# Side-chain edits in a nanobody against a WYL domain-containing protein

The target is a WYL domain-containing protein from Alphaproteobacteria.

Target sequence: MSSTYELIARAIIERQQVLCFYQGHPRAICPAILGHTNGQEYTLAFQFAGGSSKGLPPEGEWKCFKLAEMSNVELRIGEWHEGSSHRERQQCVKVVDLDVNPFSPYEPRRRVQSKSRSVRPKP

Starting nanobody: QVQLQESGGGLVQAGGSLRLSCAASERNITIAFDGWYRQAPGKEREFVATIFRTSASYYADSVKGRFTISRDNAKNTVYLQMNSLKPEDTAVYYCAALILYRGRSWEYWGQGTQVTVSS

Every structure and outcome described here is predicted by computer, not measured.

## Y58W

Binder Tyr58 (chains are numbered sequentially) lies in CDR2, against target Phe21, Ser71 and Asn72. With tryptophan here, the variant underperforms the starting design in silico. It has no reliable pose, perhaps because the larger ring fits poorly.

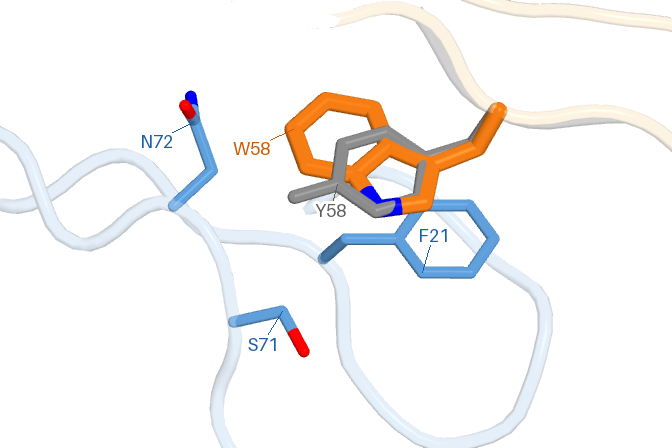
Y58W overlaid on the earlier pose, with the old side chain gray, the new one orange and target Phe21, Ser71 and Asn72 blue. Throughout, dashed lines are the polar contacts of just the one model drawn; the text follows the consensus of the predictions, so the two can differ.

## A32K

Ala32 in CDR1 grazes target Leu19 and Arg76. The lysine variant underperforms the start by a wide margin and cannot be placed with confidence. A positive charge beside target Arg76 is a plausible cause.

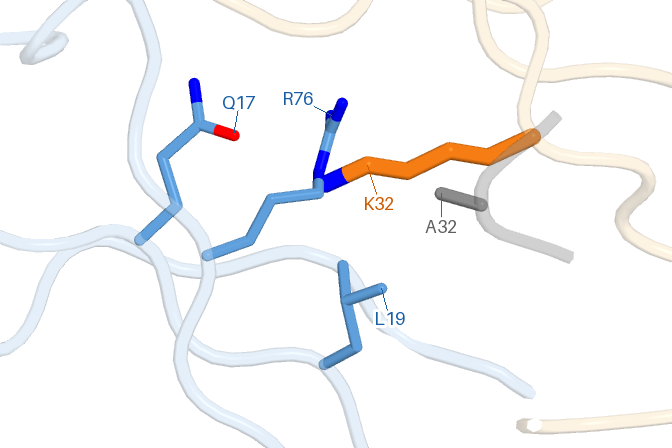
A32K overlaid on the earlier pose, near target Gln17, Leu19 and Arg76.

## E107T

Glu107 in CDR3 rests on target Ala49 and hydrogen-bonds to the Gly50 backbone. Threonine performs on a par with it and is not adopted. Thr107 only brushes Ala49, and binder Arg53 approaches the like-charged target Arg76. The hydrogen bond appears dispensable in this setting.

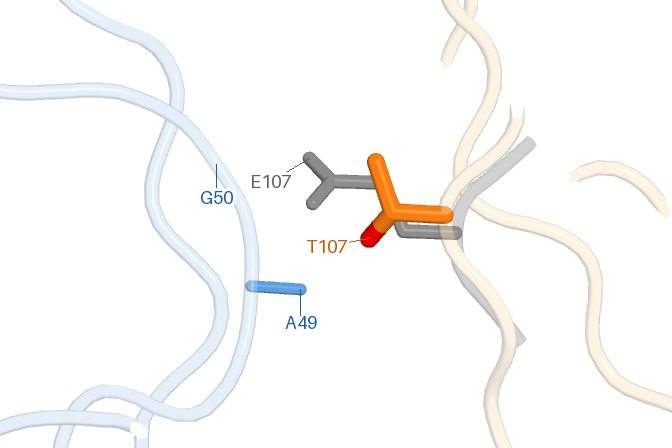
E107T beside target Ala49 and Gly50.

## A32L

Leucine replaces binder Ala32, whose methyl group just reaches target Leu19 and Arg76. This variant outperforms the start in silico and becomes the current lead. Leu32 lies against Arg76, probably adding contact surface without the repulsion that lysine would bring.

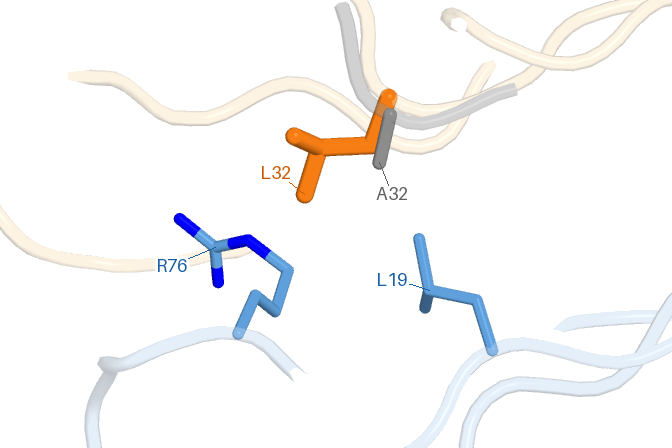
A32L beside target Leu19 and Arg76.

## E107S

In the current lead, binder Glu107 still hydrogen-bonds to the backbone of target Gly50. The serine variant underperforms, making only faint contact with Ala49 and Gly50. The lost bond is an incomplete explanation, since threonine gives it up without penalty in the starting design.

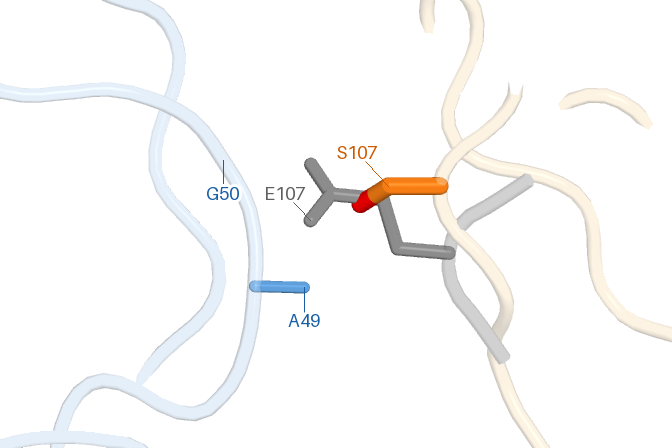
E107S beside target Ala49 and Gly50.

## Y58W and G103K

Binder Tyr58 leans on target Phe21 and Asn72, while Gly103 in CDR3 skims target Glu79. Changed to tryptophan and lysine respectively, they give a variant that greatly underperforms the current lead and lacks a dependable pose. Tryptophan is already unfavorable alone, and any attraction between lysine and Glu79 fails to rescue it.

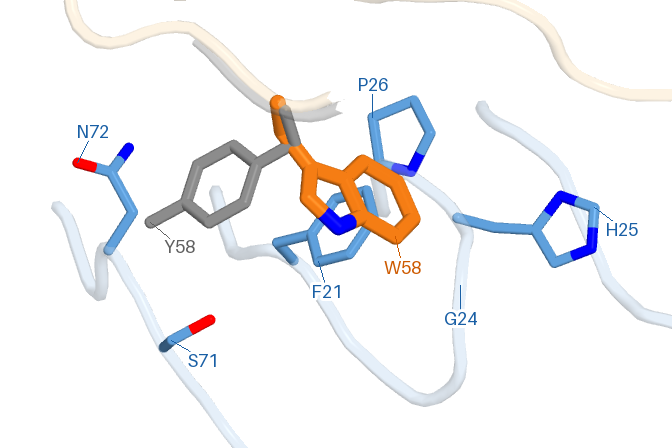
Y58W from the double variant, overlaid on the earlier pose near target Phe21, Pro26, Ser71 and Asn72.

## Y58V

Valine puts a short, branched side chain where binder Tyr58 meets target Phe21 and Asn72. The result heavily underperforms the current lead, and its placement is uncertain. Hydrophobicity alone seems insufficient without the reach and flat face of the ring.

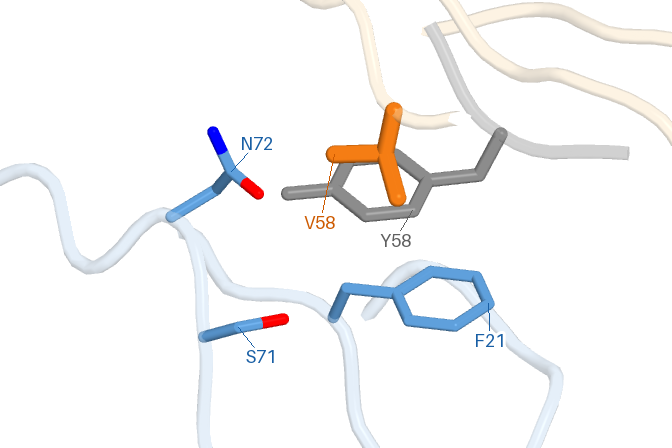
Y58V with target Phe21, Ser71 and Asn72.

## F33P

Phe33 in CDR1 contacts target Pro26, Arg27 and Gly50. Proline here underperforms the current lead severely, and no trustworthy pose emerges. The edit both removes an aromatic surface and constrains the loop backbone, and either could be responsible.

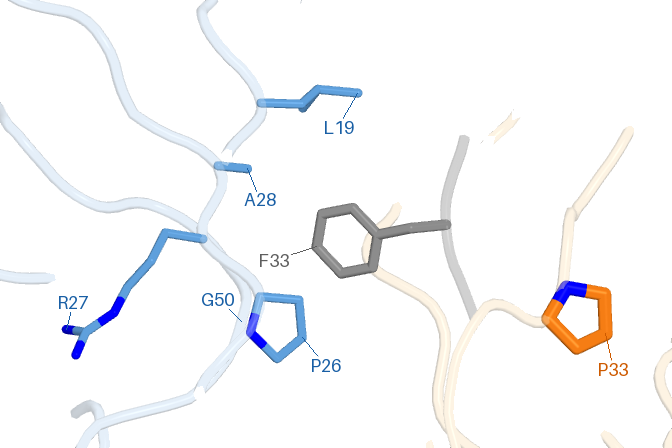
F33P overlaid on the earlier pose, near target Pro26, Arg27 and Gly50.

## S57I

Ser57 in CDR2 makes no consistent contact with the target. The isoleucine variant outperforms the current lead in silico and takes its place. Ile57 has no regular partner either, but binder Ala56 now meets target Asn72, and binder Tyr58 hydrogen-bonds to target Ser71. The β-branched residue may act indirectly, by steadying its neighbors.

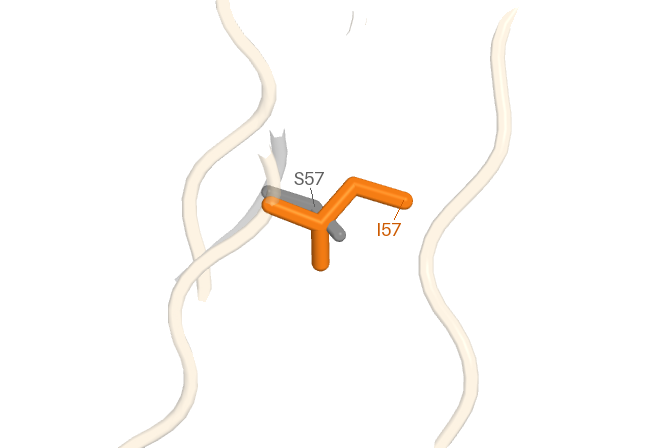
S57I, with no target residue near enough to be drawn.

## S105Q

Ser105 in CDR3 lightly touches target Gln17, Phe48 and Arg76. With glutamine, the design underperforms the current lead. Gln105 hydrogen-bonds to Gln17, but three binder-to-target links disappear: the Thr54–Glu74 and Tyr58–Ser71 hydrogen bonds and the Arg104–Glu79 salt bridge. These losses likely outweigh the local gain.

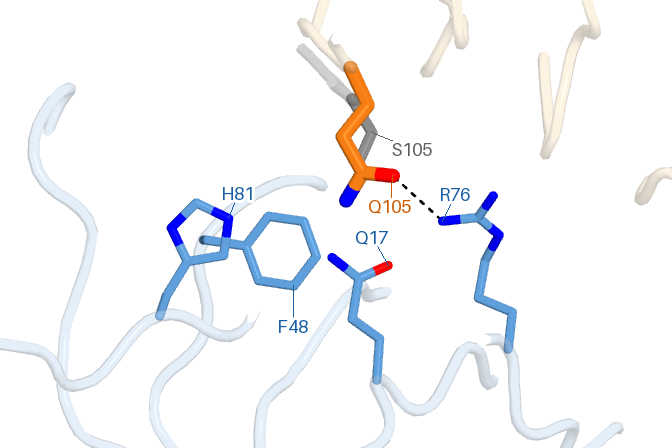
S105Q among target Gln17, Phe48, Arg76 and His81.

## L98W

Leu98 in CDR3 sits loosely by target Leu19, Ala28, Phe48 and Ala49. Enlarging it to tryptophan yields a variant that sharply underperforms the current lead. Trp98 presses on target Gly50 and hydrogen-bonds to its backbone, and binder Tyr37 bonds to target His25.

However, binder Phe47, Phe52 and Arg104 lose their respective contacts with target Pro26, Asn72 and Glu79. The bulky indole may shift the whole interface.

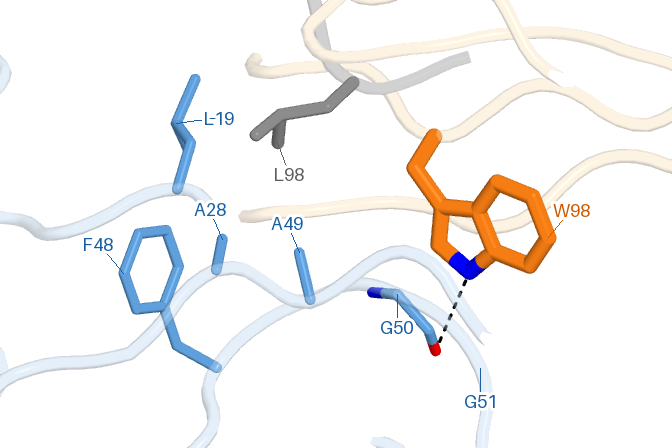
L98W near target Leu19, Ala28, Phe48, Ala49 and Gly50.

## T54N

Thr54 in CDR2 hydrogen-bonds to target Asn72 and Glu74 and rests against the latter. Asparagine outperforms it in silico, and the edit joins the current lead. Asn54 keeps only the bond to Asn72. Farther away, binder Leu98 settles on target Phe48 and binder Ser105 bonds to target Gln17, so the benefit may lie in overall seating.

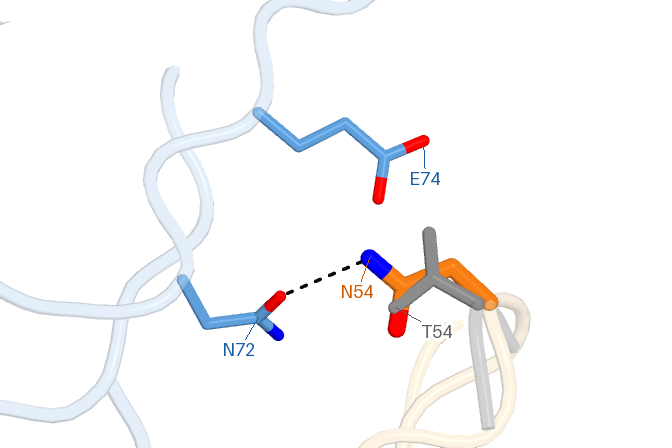
T54N beside target Asn72 and Glu74.

## L32Q and N54T

Binder Leu32, against target Arg76, becomes glutamine, while binder Asn54, bonded to target Asn72, returns to threonine. The pair greatly underperforms the current lead. Gln32 still meets Arg76 and Thr54 bonds to target Glu74, but binder Tyr58 loses its bond to target Ser71, and binder Leu98 loosens from target Phe48 and Ala49. Undoing T54N probably explains part of the drop; glutamine is not tested alone.

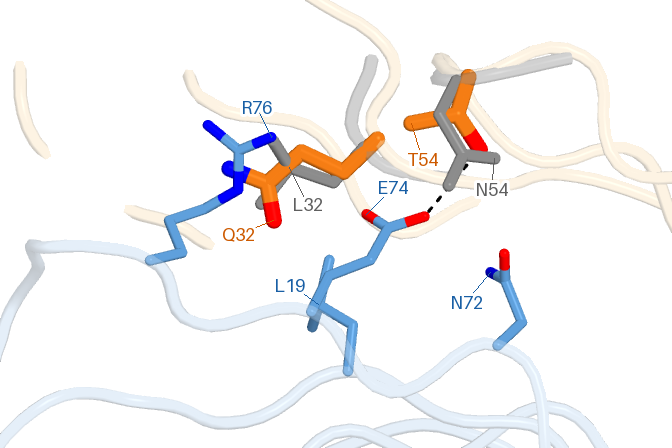
L32Q and N54T with target Leu19, Asn72, Glu74 and Arg76.

## S105E and W106R

In CDR3, Ser105 hydrogen-bonds to target Gln17, and Trp106 has no lasting target contact. The variant with glutamate and arginine at these positions outperforms the current lead in silico, and both edits are kept.

Glu105 retains the Gln17 bond and forms a salt bridge with target Arg76, despite the negative target Glu79 nearby. Arg106 finds no steady partner on the target, while binder Asn54 gains a bond to target Glu74. The salt bridge is an attractive explanation, but the effects of the two edits cannot be separated.

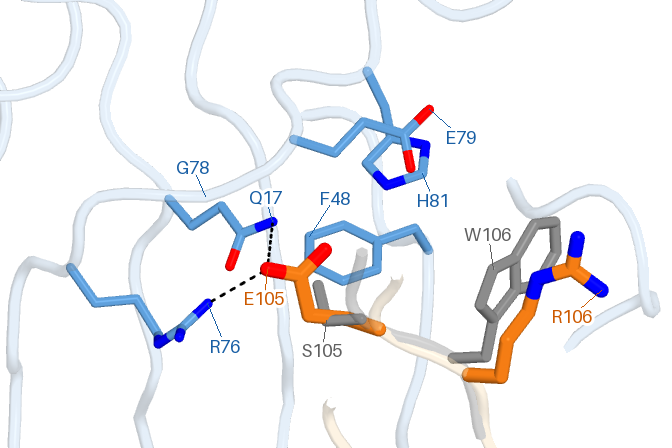
S105E and W106R with target Gln17, Arg76 and Glu79.

## Y58D

Binder Tyr58 now contacts target Phe21 and Asn72 and hydrogen-bonds to Ser71. Aspartate in its place underperforms the current lead by a large margin. Asp58 still touches Phe21 and bonds to Asn72, but binder Asn54 loses both its hydrogen bonds to the target. A small, charged group is probably a poor substitute for the ring.

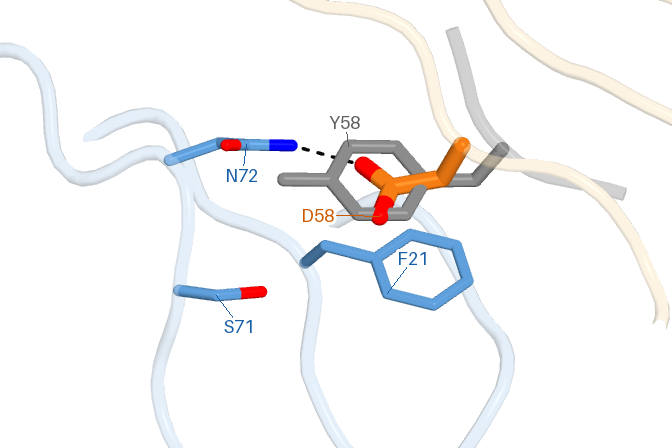
Y58D beside target Phe21, Ser71 and Asn72.

## F52Y

Phe52 in CDR2 nestles against target Cys20, Phe21 and Pro26, and tyrosine adds one hydroxyl to its ring. The variant severely underperforms the current lead and has no reliable pose. This largely nonpolar patch may offer the hydroxyl neither room nor a bonding partner.

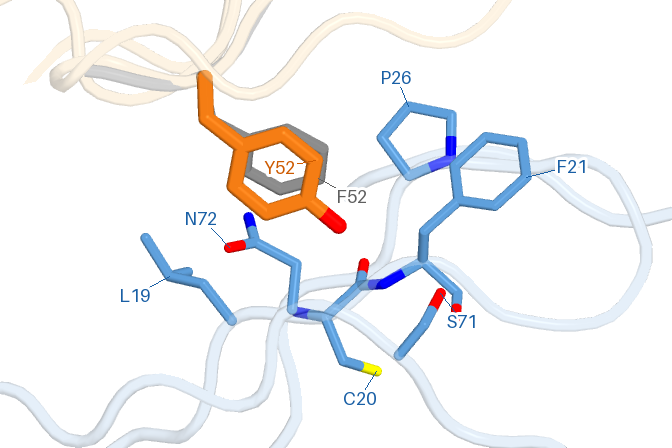
F52Y overlaid on the earlier pose, near target Cys20, Phe21 and Pro26.

## F52I

Isoleucine offers an aliphatic alternative to binder Phe52, which lies on target Cys20, Phe21 and Pro26. In silico, it greatly underperforms the current lead. Ile52 trades Cys20 for target Leu19, binder Arg53 forms a salt bridge with target Glu74, and binder Asn54 loses both target bonds. The phenyl ring's shape seems to hold CDR2 in register.

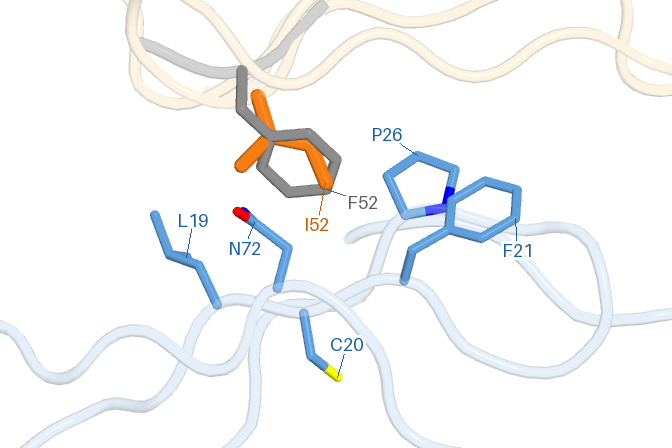
F52I among target Leu19, Cys20, Phe21 and Pro26.

## The final design

The best design carries A32L, T54N, S57I, S105E and W106R. It far outperforms the start in silico, and its interface is predicted with confidence.

Final nanobody: QVQLQESGGGLVQAGGSLRLSCAASERNITILFDGWYRQAPGKEREFVATIFRNSAIYYADSVKGRFTISRDNAKNTVYLQMNSLKPEDTAVYYCAALILYRGREREYWGQGTQVTVSS

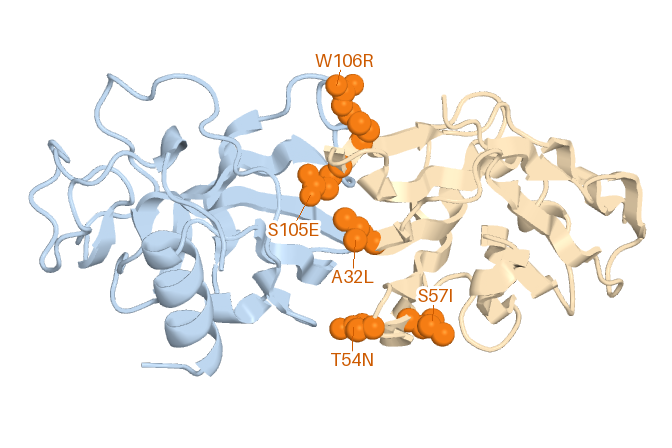
The final complex, with the target pale blue, the binder pale orange and side chains that differ from the start as orange spheres.

## What the target wants from a binder

The predictions favor an aromatic core around target Phe21 and Pro26, built from binder Phe33, Phe52 and Tyr58. Binder Phe47 and Thr50 share this patch but are never varied. Shape appears critical, since even aromatic substitutes underperform phenylalanine at 52 and tyrosine at 58.

Around that core, they favor a nonpolar leucine at binder position 32 against target Arg76, asparagine at 54 to hydrogen-bond with target Asn72 and Glu74, and isoleucine at 57, apparently as indirect support. Glutamate at 105, facing target Gln17 and Arg76, is favored in combination with arginine at 106. Position 107 accepts glutamate or, in the starting design, threonine.

On the same computed evidence, the binder should avoid lysine at 32, proline at 33, valine or aspartate at 58, tryptophan at 98, glutamine at 105 and serine at 107. An edit that adds a local hydrogen bond can still underperform when established contacts elsewhere are lost.